Tuning a nanobody against a DUF6086 family protein

How does a binder grip a surface that mixes acidic side chains, exposed backbone and small greasy patches? Covering the greasy parts is favorable, but each polar group that loses its water needs a new partner. That is the problem posed by this site on a DUF6086 family protein from an unclassified Undibacterium, and the binder facing it is a 126-residue nanobody.

Target sequence: MGYWIGIGDKSIWQPSLTIGKLFIAQIRVMENVLKLESGFVEQASDMFDIHEDQLNVFIAKLCEFQTESRHVVLKSQLLPTLAIMIELFKRVNSGNFEKLLVSEELLAISAEVSKSMPS

Starting nanobody: QVQLQESGGGLVQAGGSLRLSCAASGSISNIYLMGWYRQAPGKEREFVAGILRNRRAFYADSVKGRFTISRDNAKNTVYLQMNSLKPEDTAVYYCAVALRYNPRPKYVSEEAYDYWGQGTQVTVSS

This is the structural model for those sequences.
């Protein structure tokens, strides 16, 4: 039994326990750095809801940082987590996905990780 | 407009099992969230288990692995199978439901639930 990430009773992503713990921990660190709520809200143990309005703002800000920054370390630190967030955002709000500022590198990594992200 | 009727409580020895049921009736067609809470003497009421309309279940850490929640959507009934009971499971158990999805309250928060049962006593003797 792993993590469950969804909207209401719709499953969006069911990572393993280890992957889910790591992902959420990374999200919480980024929330603290940006002083923004991410939209990943714990509903019960290992069960999270995606609040789209919060996620939209949060992911847009991270994409701007990743794409526009000249700091190699910052760009590198954001890529793994943001690649996963890109795929989750596509699953919950494909209409607004095209408005995101997404680098070619980020798109490539997101496409690869998406192959291993069961709903 | 919704009435909850609990059954299945009682006295059991430690290590034993009980199965609780709660049937919802009234002007309802589909219940989004059903759950169980409990309140031991001198303690605050606490979340035990919940289950969504799609049957995704979730549990308090203290009961995980021992309790199983399930639901019959056709009967608007939620069940709690309680195995390996301990004296600390002694409490009044309450059924609760939410009719519609609400993104703001956590499912483990009492605010997530619209209707509550009267409670059924579970007593686990040593």
């Amino acid at each position: 039994m792993g993590y469950w990430i969804g909207i209401g009773d719709k499953s969006i992503w069911q990572p393993s326990l280890t992957i889910g713990k790591l992902f959420i921990a990374q999200i919480r660190v980024m929330e603290n750095v940006l002083k923004l709520e991410s939209g990943f809200v714990e509903q019960a143990s290992d069960m999270f809801d995606i609040h789209e309005d919060q996620l939209n703002v949060f992911i847009a800000k991270l994409c701007e940082f990743q794409t526009e920054s000249r700091h190699v370390v910052l760009k590198s630190q954001l890529l793994p987590t943001l690649a996963i967030m890109i795929e989750l955002f596509k699953r919950v709000n494909s209409g607004n996905f095209e408005k995101l500022l997404v680098s070619e590198e980020l798109l490539a990594i997101s496409a690869e990780v998406s192959k291993s992200m069961p709903s | 407009q919704v009435q909850l009727q609990e059954s299945g409580g009682g006295l059991v020895q430690a290590g034993g099992s009980l199965r609780l049921s709660c049937a919802a009736s009234g002007s309802i067609s589909n219940i989004y969230l059903m759950g169980w809470y409990r309140q031991a003497p001198g303690k605050e009421r606490e979340f035990v288990a919940g289950i969504l309309r799609n049957r995704r279940a979730f549990y308090a850490d203290s009961v995980k692995g021992r309790f199983t929640i399930s639901r019959d959507n056709a009967k608007n009934t939620v069940y709690l199978q309680m195995n390996s009971l301990k004296p600390e499971d002694t409490a009044v158990y309450y059924c609760a439901v939410a009719l519609r999805y609400n993104p703001r309250p956590k499912y483990v928060s009492e605010e997530a639930y619209d209707y509550w049962g009267q409670g059924t006593q579970v007593t686990v003797s040593s």

All structures and binding changes here are computed, and none has been measured in a laboratory. Residues are numbered sequentially along each chain, not by an antibody scheme. Each mutant is compared with the parent, meaning the best design so far.

Will histidine in place of Arg53 let the binder engage the target more strongly?

Prediction: No, less strongly. In the parent, this CDR2 arginine forms a salt bridge with the target's Asp9. Histidine is shorter and mostly neutral, so it probably cannot maintain that pairing, though the mutant's modelled position is too uncertain to tell. Arg53 stays.

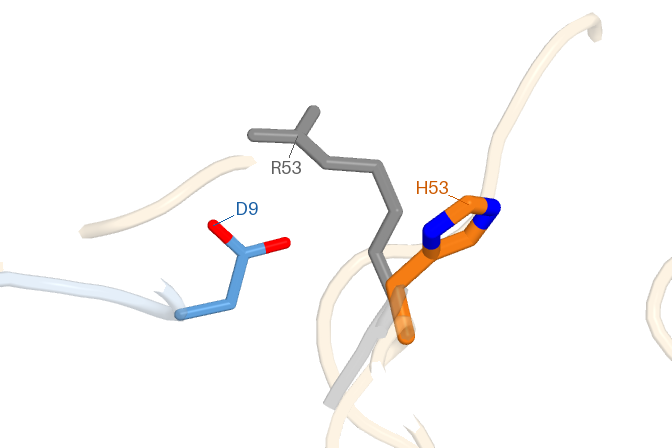
Histidine in place of Arg53 near target Asp9, with the old side chain gray, the new one orange and target residues blue. These views use one predicted model apiece and draw its polar contacts as dashes; some don't hold up in repeat predictions, and the text doesn't count them.

Could serine in place of Tyr59 weaken the interaction with the target?

Prediction: Unlikely; it should stay similar. Tyr59, in CDR2, only grazes the target's Ser45, and serine makes no consistent contact. The ring apparently contributes little to the interface, and with nothing gained the parent is retained.

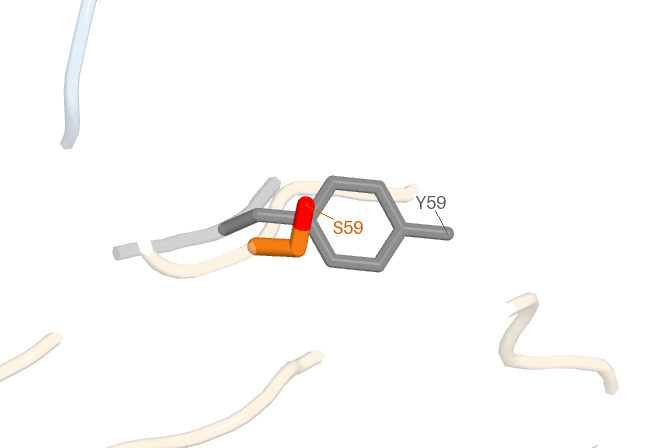
Serine in place of Tyr59, with no target residue near enough to draw.

Does tyrosine in place of Asn54 make this nanobody a weaker binder?

Prediction: Yes, much weaker. Asn54, in CDR2, rests against the target's Asp9 and hydrogen-bonds to its backbone. A bulky ring may be unable to fit where the small amide does, but the mutant cannot be placed reliably on the target. Asn54 stays.

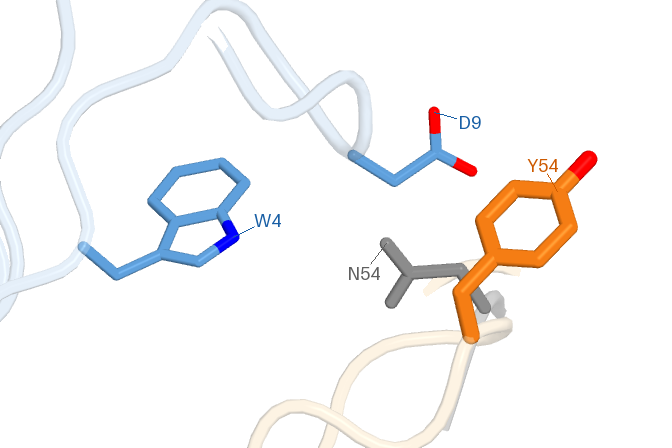
Tyrosine in place of Asn54, near target Trp4 and Asp9.

Will glutamine in place of Phe58 let the binder engage the target more strongly?

Prediction: No, far less strongly. This CDR2 phenylalanine covers the target's Ala44 and Met47. The mutant yields no trustworthy arrangement to inspect, but a flexible, polar amide is plausibly a poor cover for these nonpolar side chains. Phe58 is kept.

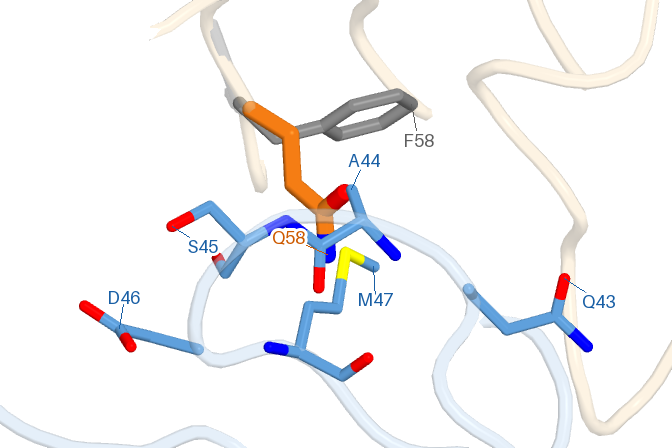
Glutamine in place of Phe58, with the mutant overlaid on the parent's pose near target Ala44, Met47 and their neighbors.

Could tryptophan in place of Tyr101 weaken the interaction with the target?

Prediction: Yes, it likely weakens it. Tyr101, in CDR3, lies against the target's Gly8 and Asp49 and hydrogen-bonds to the latter. Tryptophan is larger and lacks the hydroxyl, so it may lose that bond, although its own contacts remain uncertain. The parent stands.

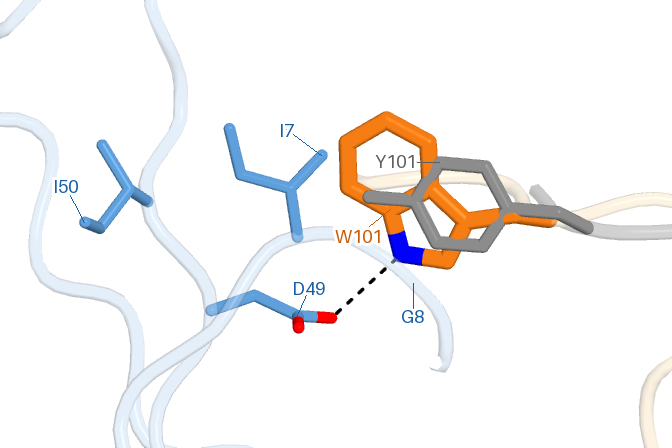
Tryptophan in place of Tyr101, near target Ile7, Gly8, Asp49 and Ile50.

Does arginine in place of Tyr107 make this nanobody a weaker binder?

Prediction: No, a stronger one. Like the tyrosine, this CDR3 arginine lies against the target's Gln43 and Met47 and bonds to Gln43 through its backbone, though a backbone-to-backbone bond there is missing in this model. It adds a salt bridge to target Asp49 and a hydrogen bond to the backbone of Gly8. Arginine probably suits the spot because its long stem preserves packing while its tip reaches the acid.

Elsewhere, binder Leu52, Arg53 and Arg56 gain contacts, Tyr101 and Pro103 lose some packing, and Tyr32 loses its hydrogen bond to the backbone of target Asp9. This mutant becomes the parent.

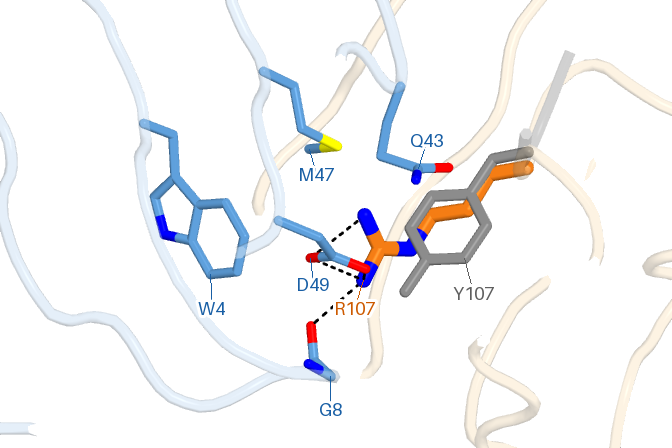
Arginine in place of Tyr107, among target Trp4, Gly8, Gln43, Met47 and Asp49.

Will aspartate in place of Asn54 let the binder engage the target more strongly?

Prediction: No, less strongly. The hydrogen bond to the backbone of target Asp9 disappears, leaving only glancing contact with Trp4 and Asp9. Binder Arg56 also loses a salt bridge to target Asp46. Aspartate matches asparagine in size, so the likely problems are its missing hydrogen-bond donor and its negative charge beside another acid. Asn54 remains.

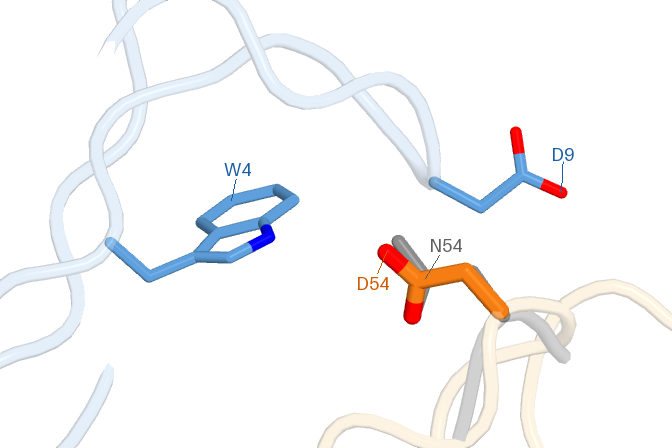
Aspartate in place of Asn54, near target Trp4 and Asp9.

Could phenylalanine in place of Tyr32 weaken the interaction with the target?

Prediction: Unlikely; it should strengthen it. Either ring at this CDR1 position sits against the target's Gly8 and Asp9. Tyr32 no longer hydrogen-bonds to Asp9 in the parent, so removing its hydroxyl may spare the cost of covering an unpaired polar group. Binder Tyr101 and Pro103 also regain their packing against target Asp49 and His51, respectively. Phe32 is carried forward.

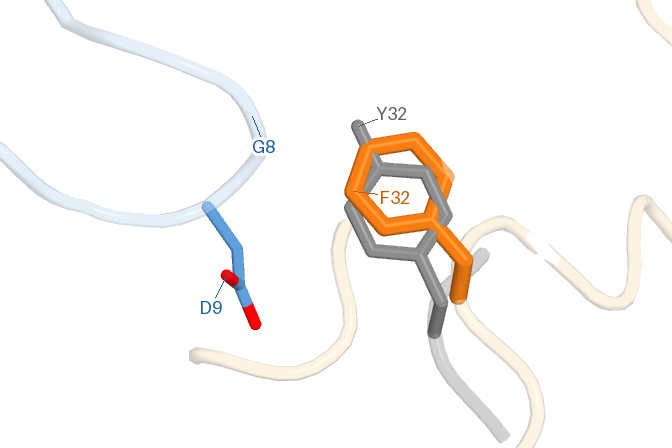
Phenylalanine in place of Tyr32, beside target Gly8 and Asp9.

Does glutamate in place of Tyr101 make this nanobody a weaker binder?

Prediction: Yes, much weaker. Glutamate still touches the target's Gly8 and even bonds to its backbone, but it sets a negative charge beside Asp49, where tyrosine offers a hydrogen bond. Repulsion is a likely cause, and binder Pro103 also loses its packing against target His51. Tyr101 stays.

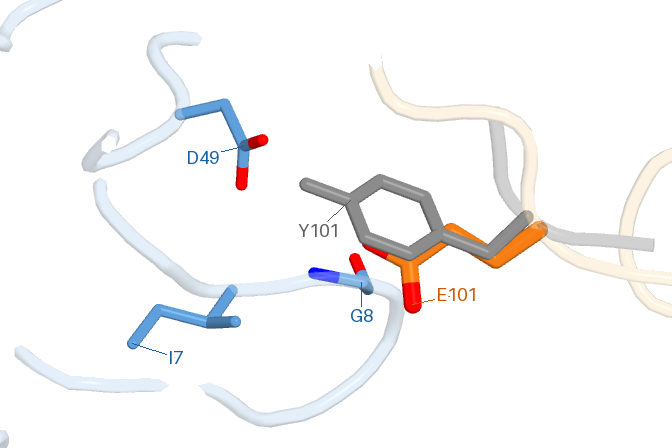
Glutamate in place of Tyr101, near target Ile7, Gly8 and Asp49.

Will asparagine in place of Pro105 let the binder engage the target more strongly?

Prediction: No, about as strongly. Both residues at this CDR3 position merely brush the target's Gln43. Binder Arg56 loses contact with target Met1, at no evident cost. The parent is retained.

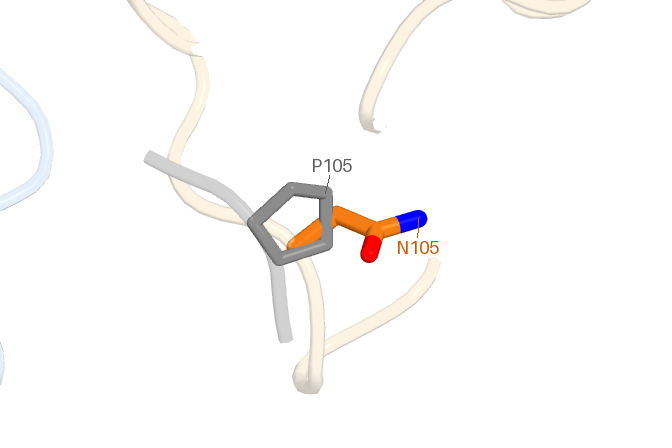
Asparagine in place of Pro105, with no target residue near enough to draw.

Could leucine in place of Pro103 weaken the interaction with the target?

Prediction: Unlikely; it should strengthen it. This CDR3 proline touches the target's His51 and bonds to it through the binder backbone. Leucine spreads across Val41, Asp49 and His51, and its backbone bonds to Gln43 instead. The broader packing, perhaps helped by a backbone NH that proline lacks, seems to outweigh losses elsewhere: binder Arg56's salt bridge to target Asp46, framework Lys64's hydrogen bond to target Ser45, and Tyr101's packing against target Asp49. Leu103 joins the parent.

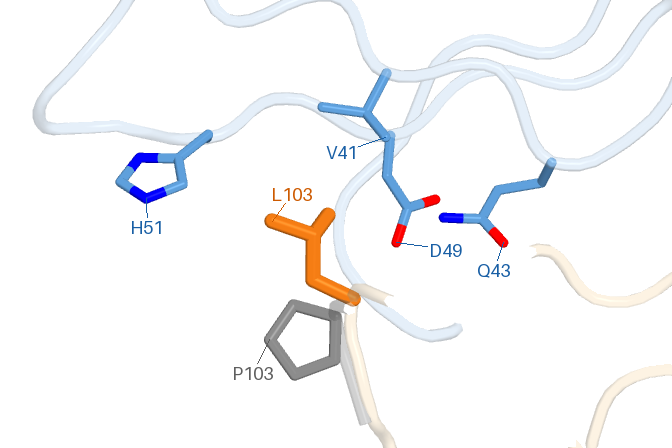
Leucine in place of Pro103, among target Val41, Gln43, Asp49 and His51.

Does isoleucine in place of Arg56 make this nanobody a weaker binder?

Prediction: No, binding is essentially unchanged. Arg56, in CDR2, leans on the target's Met1 and Trp4 and hydrogen-bonds to Gln14 and the backbone of Gly2. Isoleucine keeps only the Trp4 contact, and binder Leu52 loses its packing against target Asp9. The contacts do not explain the even result, though the lost hydrogen bonds may be worth little more than bonds to water. Arg56 stays.

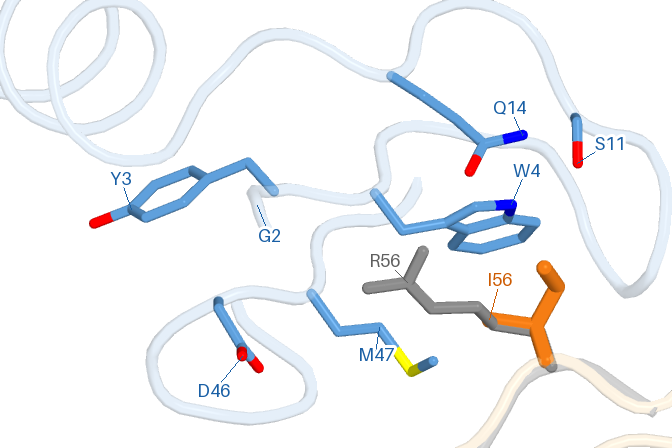
Isoleucine in place of Arg56, near target residues including Gly2, Trp4 and Gln14.

Will lysine in place of Arg107 let the binder engage the target more strongly?

Prediction: No, far less strongly. Lysine keeps the salt bridge to target Asp49 and some contact with Gln43, and binder Lys64 regains its bond to target Ser45. However, lysine loses the packing against Met47 and the backbone-to-backbone bond with Gln43 that arginine makes in the current parent. Charge alone appears insufficient, and arginine's longer reach and flat tip may matter. Arg107 is kept.

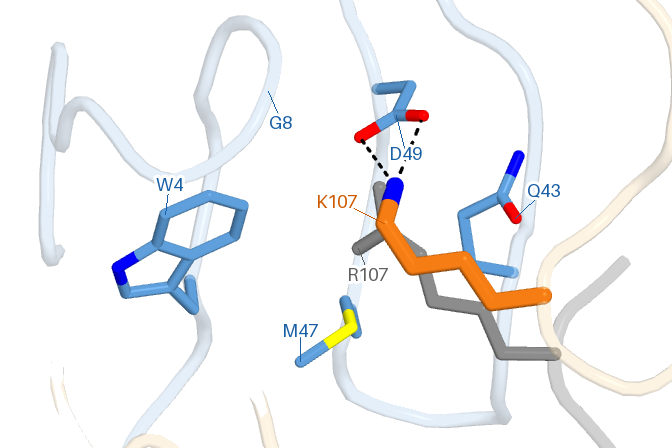
Lysine in place of Arg107, among target Trp4, Gly8, Gln43, Met47 and Asp49.

Could tyrosine in place of Pro105 weaken the interaction with the target?

Prediction: Yes, it likely weakens it. Tyrosine, like proline, hardly reaches the target's Gln43. Nearby, however, binder Leu103 loses its packing against target Val41 and Asp49 and its backbone bond to Gln43. Contacts gained by binder Arg56, Lys64 and Tyr101 evidently do not compensate. Since asparagine is tolerated here, the bulky ring is a likelier cause than the loss of proline. The parent stands.

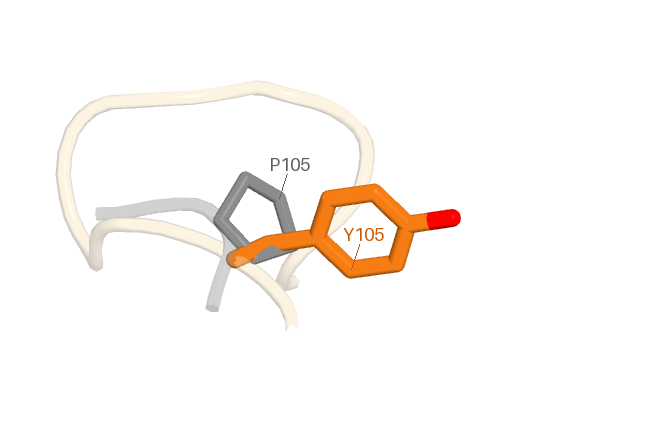
Tyrosine in place of Pro105, with no target residue near enough to draw.

Does asparagine in place of Arg107 make this nanobody a weaker binder?

Prediction: Yes, much weaker. Asparagine only skims the target's Gln43, giving up the hydrogen bonds there, the Met47 packing and the Asp49 salt bridge. Binder Arg53, Arg56 and Leu103 also lose contacts, although Tyr101 gains packing. A short, neutral side chain seems unable to span this part of the site. Arg107 remains.

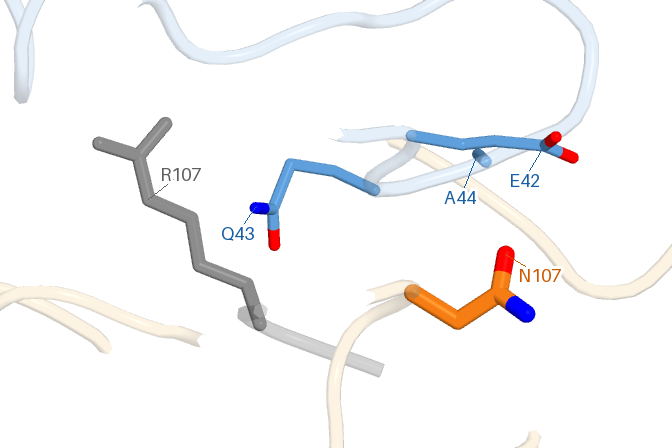
Asparagine in place of Arg107, with the parent overlaid on the mutant's pose near target Glu42, Gln43 and Ala44.

Will tyrosine in place of Val108 let the binder engage the target more strongly?

Prediction: No, far less strongly. This CDR3 valine rests on the target's Ala44. Tyrosine reaches Gln43 as well, and binder Arg56 picks up target Met47, but Leu103 loses its hold on target Val41, Gln43 and Asp49. The larger ring may gain local contact by displacing the rest of the loop. Val108 stays.

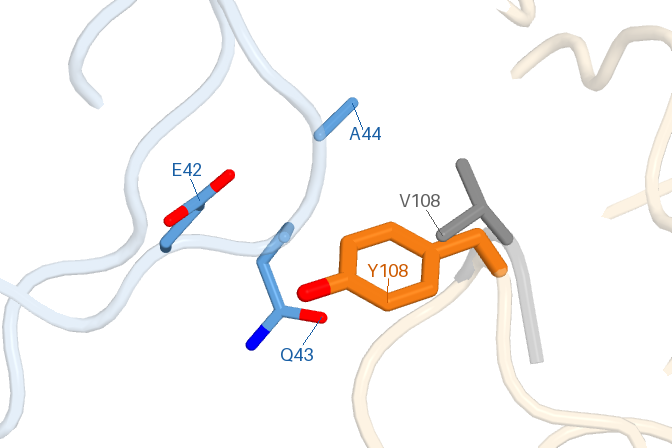
Tyrosine in place of Val108, near target Glu42, Gln43 and Ala44.

The best design overall carries phenylalanine in place of Tyr32, leucine in place of Pro103 and arginine in place of Tyr107. It is predicted to bind far more strongly than the starting nanobody, and its interface is modelled with confidence.

Final nanobody: QVQLQESGGGLVQAGGSLRLSCAASGSISNIFLMGWYRQAPGKEREFVAGILRNRRAFYADSVKGRFTISRDNAKNTVYLQMNSLKPEDTAVYYCAVALRYNLRPKRVSEEAYDYWGQGTQVTVSS

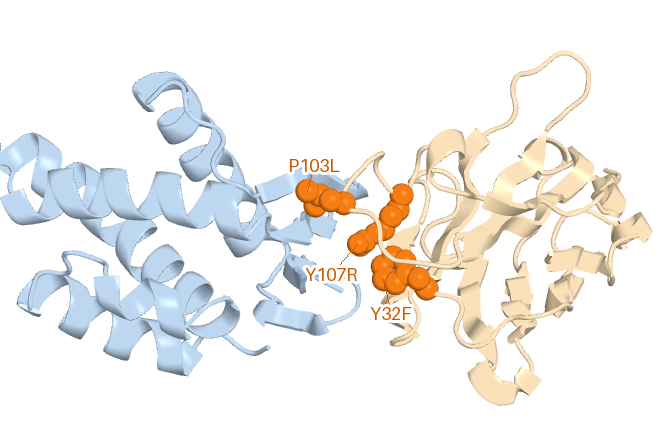
The whole final complex, with the target pale blue, the binder pale orange and the side chains that differ from the start as orange spheres.

What does this target want from a binder?

In CDR3, the predictions favor Arg107, which packs along target Gln43 and Met47 while pairing with Asp49, and Tyr101, which hydrogen-bonds to the same acid. They also favor a nonpolar leucine at 103, reaching target Val41, and a compact valine at 108. Around target Asp9, they favor a positive Arg53, a small hydrogen-bond donor in Asn54 and a plain aromatic ring at 32. Binder Phe58 supplies nonpolar cover for target Ala44 and Met47, while binder positions 56 and 59 tolerate the substitutions tried.

The predictions argue against negative charge at binder positions 54 and 101, both beside target acids, and against glutamine at 58 or shorter replacements for the arginines at 53 and 107. They also disfavor extra aromatic bulk at 54, 101, 105 and 108, which at the last two positions appears to cost contacts elsewhere in the loop.